Changes to a minibinder against a peptidase M15A domain protein

The target, a peptidase M15A C-terminal domain-containing protein: MENEKIVKPVKLMLPAHWDAFEELGHFKRDEKSNGSDSFAAPHNMIFEFMVMLEKFRKEANRPVSIHCTYDKEGHSPKSMHKKTACAAADGHVSGFSLLDECRILVAMGFDGVGAYPYSWASRGFHMDMRSIYGKPKVCWIEDEFKTGKYIYYTDPNEFLLKLGEVESAKEKY

The starting minibinder, 63 residues long: MKVDLSGVKSIDAIFNVPEEEFMDYAFAFVDFLIEQGMRLKAEAFKDKDGNLRMKVEQLKPKQ

Predicted complex (target, then binder):
């Protein structure tokens, strides 16, 4: 098996880690979101990422739906979701705006933060810890990539400001 | 060799790739620019002529 280019000391989730994680009562390795497995390969998840996901759930203090994590089939080959040592998740928080969700993600120090206000049925975020692989921080707003709707930011404050504008416009429309 | 991009004000690139691969190439290009030290805002889109396009603006250094 080819190892990922990992530049930080991390480990994969073991069954005992999942047992303990599930006792917290927020996520289960076999849960589904809209008919799809939230954790299609529970043993491919990086332990340190799962700790951050639990912290995010605690910070949000509301149910978090995980749309996908490791995704062998549905993402492009270079996606953070395709890494066999995976530190990425897509999801949403019940009752939060996308801006509220992304504010927390940025404040907690997630490295990749993507906002999807239009392209998903329930809209949502992408979170990742790409610094594990030596990748730089980046934020983006992806609605549909066909007409100037993918906007990338190195400045998270500019990202959050733009996201607030997008959500305001969507509410009036 | 690391390329010094500090003098670049903006980039306007057209990608000759399949449309379904464009997001990957756009992200890879953004990652490359950031790895060279660029602070940026970038837009990836399909223009009115059907081109898969990315426009990048290098931001001024923070004071």

The site centred on the target's strand from Tyr150 to Tyr153. The binder's second strand paired with it, Leu40, Ala42 and Ala44 making backbone hydrogen bonds to Thr154, Tyr152 and Tyr150. The binder's first helix lay across the target's Trp140, Tyr152, Val138 and Pro136, with polar contacts to Ser76 and Arg130. Below, residues numbered up to 63 are the binder's unless stated otherwise, and higher numbers are the target's.

All structures and effects here are predictions from a structural model, plausible but never verified by measurement. Each candidate was built on the best design so far, the reference, and compared with it.

Following M38T/R39L/L40Y, the target was predicted to be bound far less well than by the starting design. Leu39 gave up arginine's salt bridge to Asp155 and settled against Thr154. Tyr40 leaned toward Glu158, losing leucine's packing and backbone pairing with Thr154, which may have loosened that end of the strand.

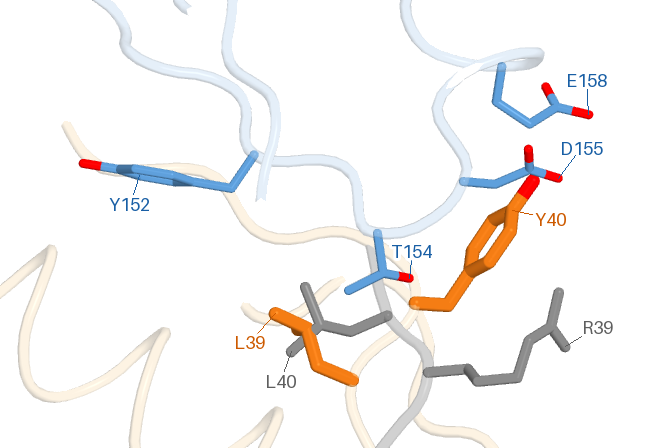
L40Y and R39L near the target's Tyr152, Thr154, Asp155 and Glu158, with old side chains gray, new ones orange and target residues blue. These views use one predicted model apiece and draw its polar contacts as dashes; the text goes by what most predictions agree on, which may be fewer bonds.

The bottom line on E19K/D24S/L59E was much poorer predicted binding. The binder took a different pose, in which Ser24 hydrogen-bonded to the target's Lys55, whereas Asp24 had held Ser76. Position 19 had no steady contact and Leu59 had only grazed Thr154, so the lost aspartate was the natural suspect.

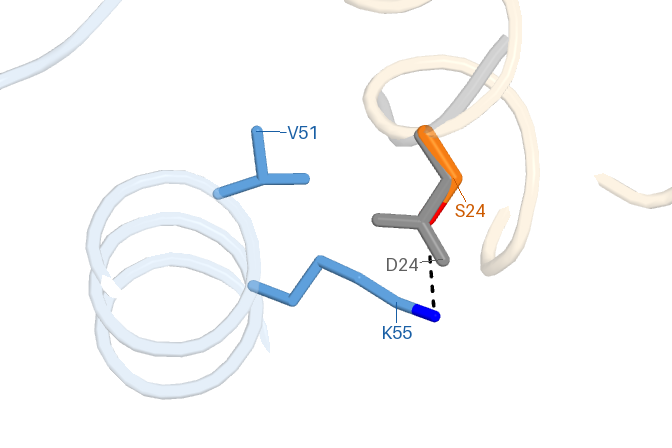
D24S near the target's Val51 and Lys55, with the old binder superimposed on the new pose.

Against this target, R39F/A44P/K46F was modelled as a far worse binder than the reference. No reliable pose emerged. Proline lacks an amide hydrogen and fits strands poorly, so it could have broken Ala44's pairing with Tyr150. The arginine that bridged to Asp155 was gone too.

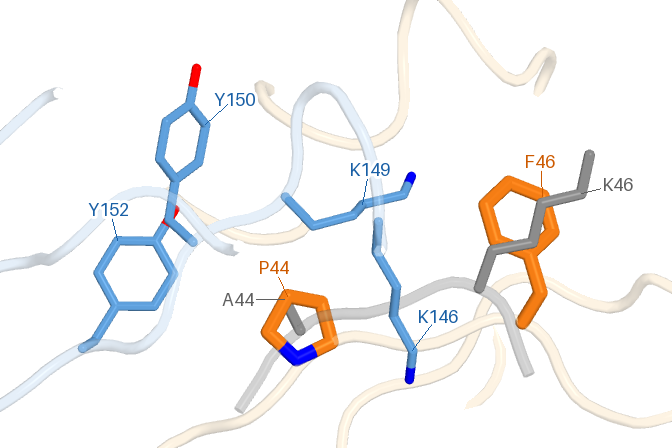
A44P and K46F with the target's Lys146, Lys149, Tyr150 and Tyr152.

With L40A/E43N/A44L, the target was expected to be held far more weakly. Again the model could not place the binder with confidence. Alanine removed most of the side chain that had covered Thr154, Asn43 replaced a glutamate lying on Ile151, and leucine added bulk where the strands paired at Tyr150.

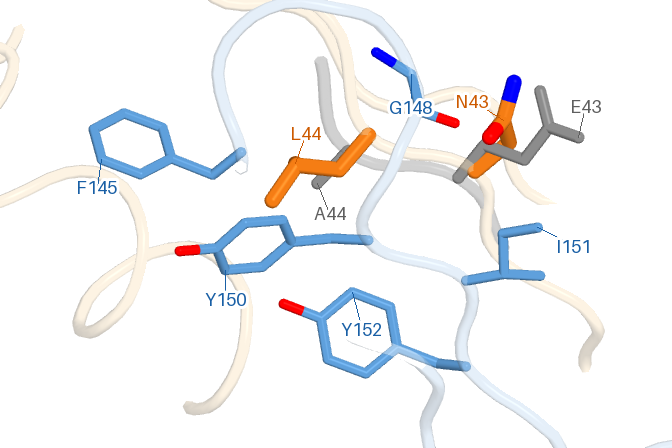
A44L and E43N, superimposed on the earlier pose, with the target's Phe145, Gly148, Tyr150, Ile151 and Tyr152.

For M23Q/L40F/L59H, the bottom line was improved predicted binding. Phe40 kept leucine's hydrogen bonds and packing at Thr154, and Gln23 rested on Tyr150 as methionine had. His59 added a hydrogen bond to Glu158, offering a polar partner that leucine could not. The Arg39 bridge to Asp155 disappeared, so it was apparently dispensable. No single change could be credited, and all three went into the new reference.

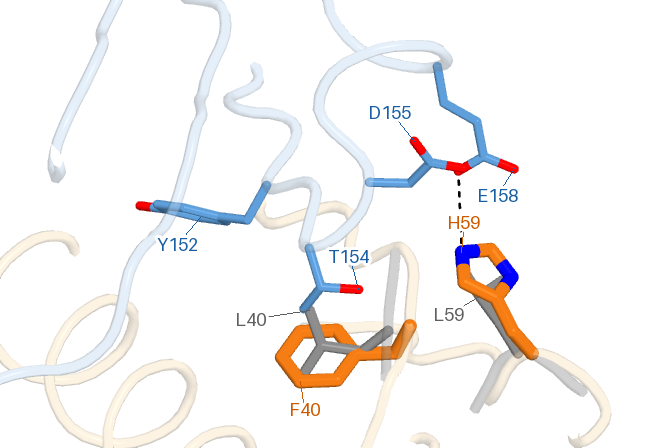
L40F and L59H with the target's Tyr152, Thr154, Asp155 and Glu158.

The F40M/K41N/E43K variant was a much worse binder than this reference in the model. Met40 preserved the Thr154 contacts, but Asn41 left Ile151 and hydrogen-bonded to Glu158. The charge reversal at 43 traded a salt bridge with Lys149 for one with Asp143, and Phe27 slipped off Arg130 and Val138. The new polar contacts seemingly did not repay the lost packing.

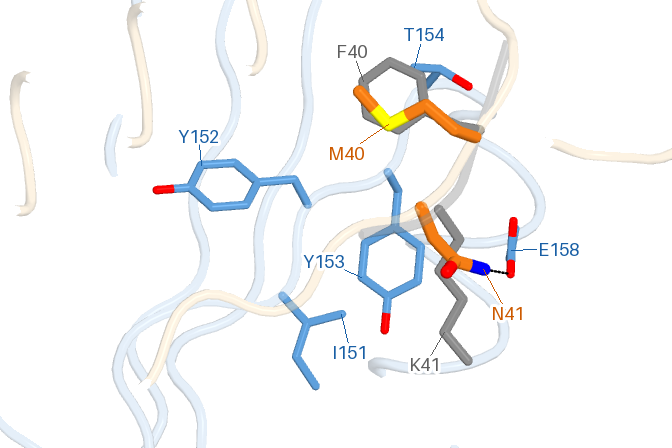
F40M and K41N with the target's Ile151, Tyr152, Tyr153, Thr154 and Glu158.

After F40K/A42V/F45Y, the target was predicted to be bound far less well. Lys40 lost the hydrogen bonds to Thr154 and only brushed the surface, perhaps because a flexible, charged chain made a poor substitute for a ring. Val42 still paired with Tyr152 but no longer packed against it, while Tyr45 stayed on Lys149.

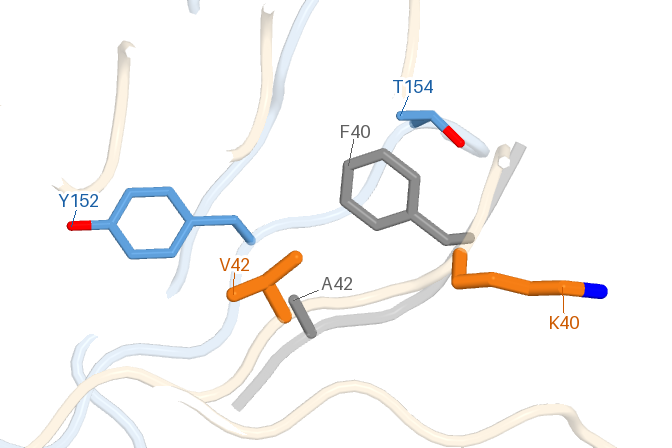
F40K and A42V with the target's Tyr152 and Thr154.

R39M/K41E/E43Y came down to much poorer computed binding. Met39 gained packing on Thr154, but Glu41 lost Ile151, Tyr43 lost Lys149 and its salt bridge, and His59 lost its hydrogen bond to Glu158. Lys41 and Glu43 probably suited this strand because their methylene groups could lie on Ile151 while their charges complemented the surroundings.

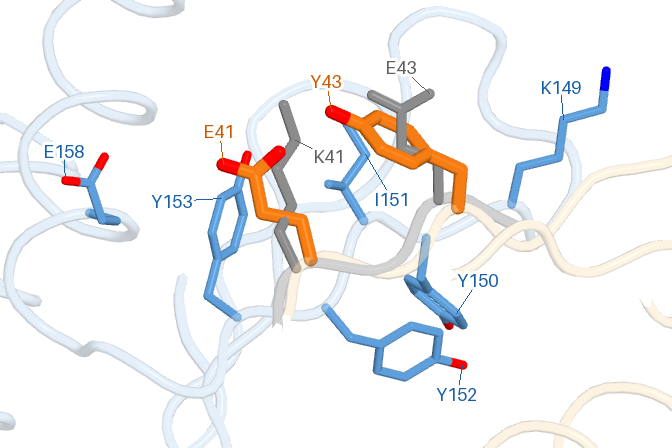
K41E and E43Y with the target's Lys149 through Tyr153 and Glu158.

As a binder of this target, Q23E/F27W/F40Y was predicted to be far worse than the reference. Glu23 added a hydrogen bond to Tyr150, but the larger Trp27 kept only Trp140 and Tyr152, losing Arg130 and Val138. Tyr40 again packed on Glu158 instead of Thr154, suggesting that its hydroxyl drew the ring away.

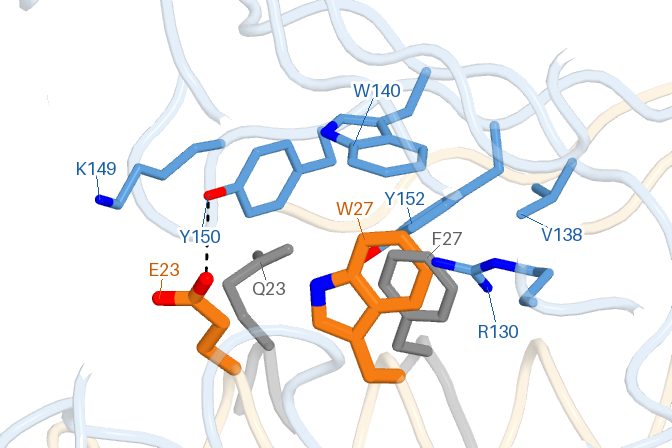
F27W and Q23E with the target's Arg130, Val138, Trp140, Lys149, Tyr150 and Tyr152.

Following V30A/K41L/E43D, the target was expected to be bound much more weakly. There was no trustworthy pose to inspect. All three changes shortened side chains that had touched the target's strand: Val30 at Tyr152, Lys41 at Ile151 and Tyr153, and Glu43 at Lys149 and Ile151.

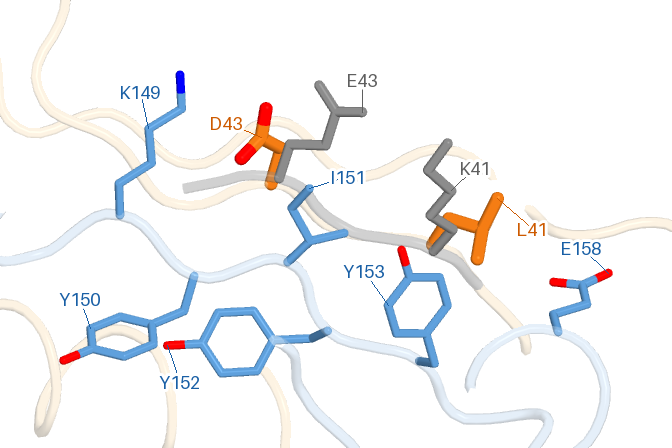
K41L and E43D with the target's Lys149 through Tyr153 and Glu158.

The bottom line on F27L/V30R/A42M was much poorer modelled binding. Leu27 kept Tyr152 but lost Trp140, Val138 and Arg130. Arg30 put a positive charge close to Arg130, a likely repulsion, and the Asp31 salt bridge to that residue vanished. Met42 retained alanine's contacts, although Ala44 came unpaired from Tyr150.

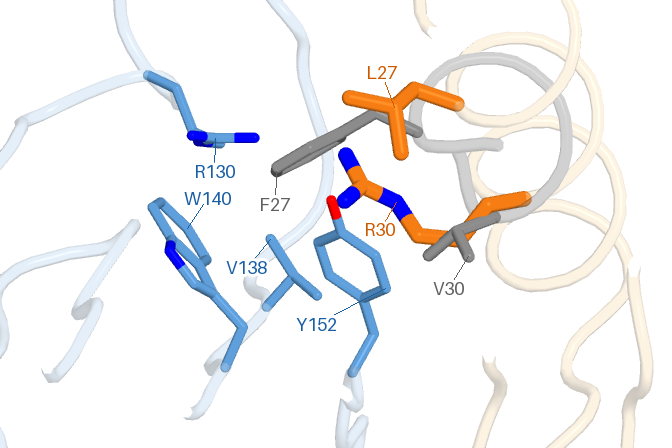
F27L and V30R with the target's Arg130, Val138, Trp140 and Tyr152.

Against the target, V30L/Q36N/R39N was predicted to be a better binder than the reference. Leu30 packed on Tyr152 as valine had, Phe40 now reached that ring too, and Asp24 gained a hydrogen bond to the Lys78 backbone. Phe27 and Asp31 let go of Arg130, and Ile34 of Val138. Neither asparagine made an appreciable contact, so the longer, more helix-friendly leucine was a plausible cause, though never tested alone. This candidate became the reference.

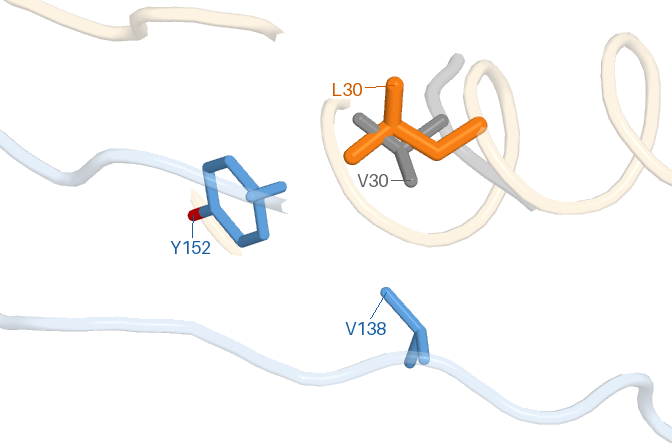
V30L with the target's Val138 and Tyr152.

With D24E/M38I/A44L, the target was predicted to be held far less well than by the new reference. The model found no convincing pose. Glutamate's extra methylene may have overshot Asp24's hydrogen bonds to Ser76 and Lys78, and leucine may have crowded the pairing with Tyr150. Met38 had only skimmed Thr154.

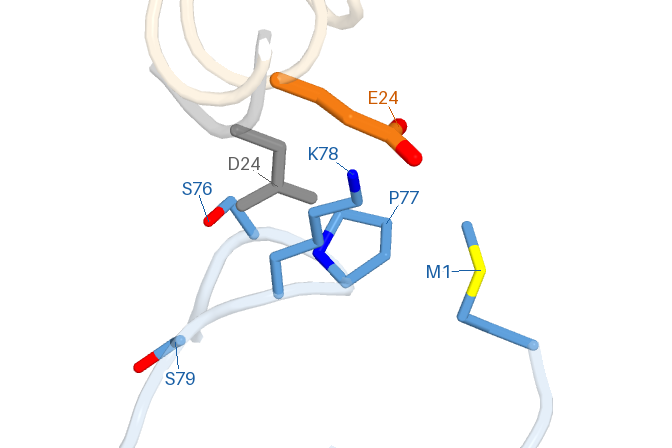
D24E with the target's Met1, Ser76, Pro77, Lys78 and Ser79.

For E35L/A42S/H59L, the upshot was much poorer predicted binding. Leu35 still touched Pro136, and Ser42 kept both contacts with Tyr152. Leu59 stayed against Glu158 but could not hydrogen-bond to it. That fitted a useful role for His59, though the otherwise similar contacts did not readily explain so large a drop.

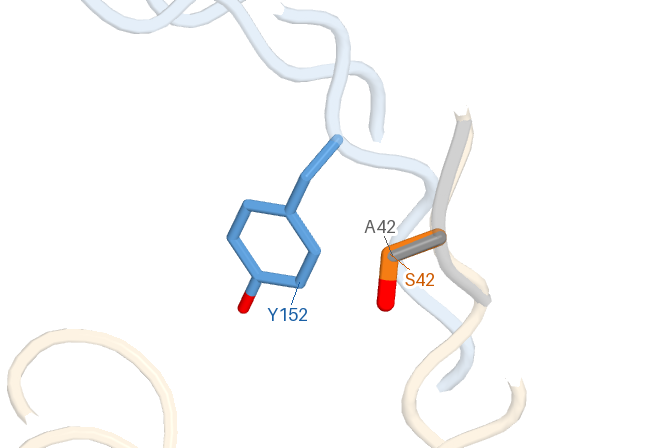
A42S with the target's Tyr152.

The F27Q/L30I/K62Y variant was modelled as a far worse binder than the reference. Gln27 gained a hydrogen bond to Arg130 but abandoned Trp140, probably a poor exchange for aromatic packing. Ile30 remained on Tyr152 while Phe40 lost it, and Tyr62 made no lasting contact.

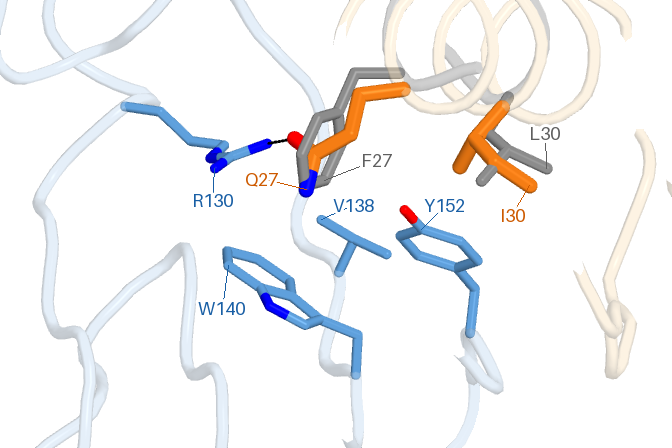
F27Q and L30I with the target's Arg130, Val138, Trp140 and Tyr152.

After F27M/K41Y/A44F, the target was expected to be bound far less well. The changes removed the ring lying on Trp140 and Tyr152 and the lysine spanning Ile151 and Tyr153. As with every earlier replacement of Ala44, no dependable pose resulted, hinting at little room beside Tyr150.

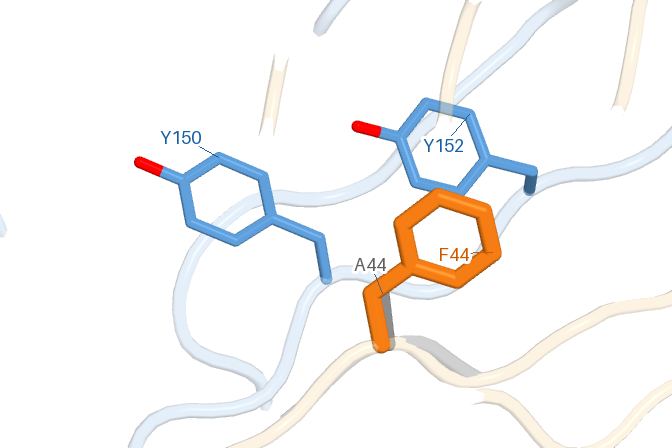
A44F with the target's Tyr150 and Tyr152.

The bottom line on D24E/E43S/F45I was much poorer computed binding. The pose was uncertain, as it had been before with Glu24, although Ala44 was intact this time. Besides disturbing the hold on Ser76 and Lys78, the candidate shrank both side chains that had rested on Lys149.

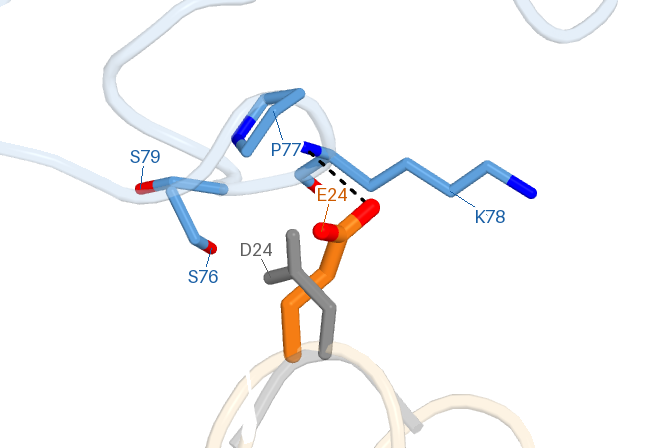
D24E with the target's Ser76, Pro77, Lys78 and Ser79.

For this target, F27L/E35D/A42S was predicted to be a far worse binder than the reference. Leu27 still reached Trp140 and Tyr152, Asp35 touched Pro136, and Ser42 stayed paired. However, Asp24 lost its bond to the Lys78 backbone and Phe40 left Tyr152. Gains elsewhere, including a hydrogen bond from Gln23 to Tyr116, apparently did not compensate.

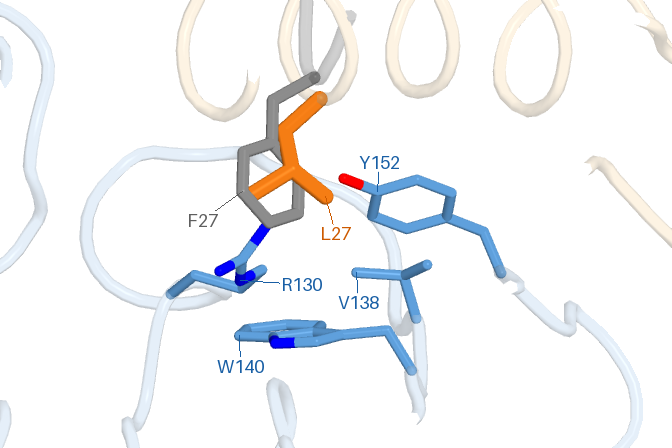
F27L with the target's Arg130, Val138, Trp140 and Tyr152.

The best design overall combined M23Q/L40F/L59H with V30L/Q36N/R39N. It had a confidently modelled interface and was predicted to bind better than the start.

Its sequence: MKVDLSGVKSIDAIFNVPEEEFQDYAFAFLDFLIENGMNFKAEAFKDKDGNLRMKVEQHKPKQ

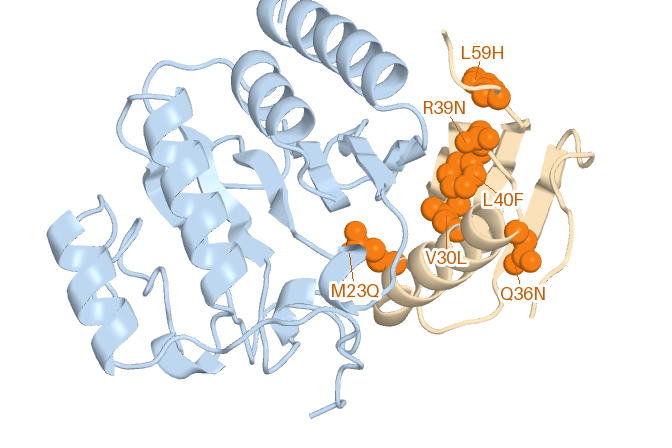
The final complex, with the target pale blue, the binder pale orange and side chains differing from the start as orange spheres.

Taken together, the predictions favored a binder strand paired with the target's Tyr150, Tyr152 and Thr154, with hydrophobic side chains gathered around Tyr152. That meant phenylalanine at 40, small alanines at 42 and 44, and, from the helix, leucine at 30 and phenylalanine at 27, which also covered Trp140. Long, charged Lys41 and Glu43 lay over Ile151, Phe45 rested on Lys149, and the unvaried Asp31 and Ile34 met Lys135 and Pro136. At the edges, the model favored a short aspartate at 24 for Ser76 and Lys78, and histidine at 59 for Glu158. Salt bridges to Arg130 and Asp155 appeared optional.

The predictions argued against proline or bulk at 44, tyrosine or lysine at 40, a positive charge at 30, and replacing Asp24, Phe27, Lys41, Ala42 or Glu43. Since changes always came in groups, each of these preferences remained an inference.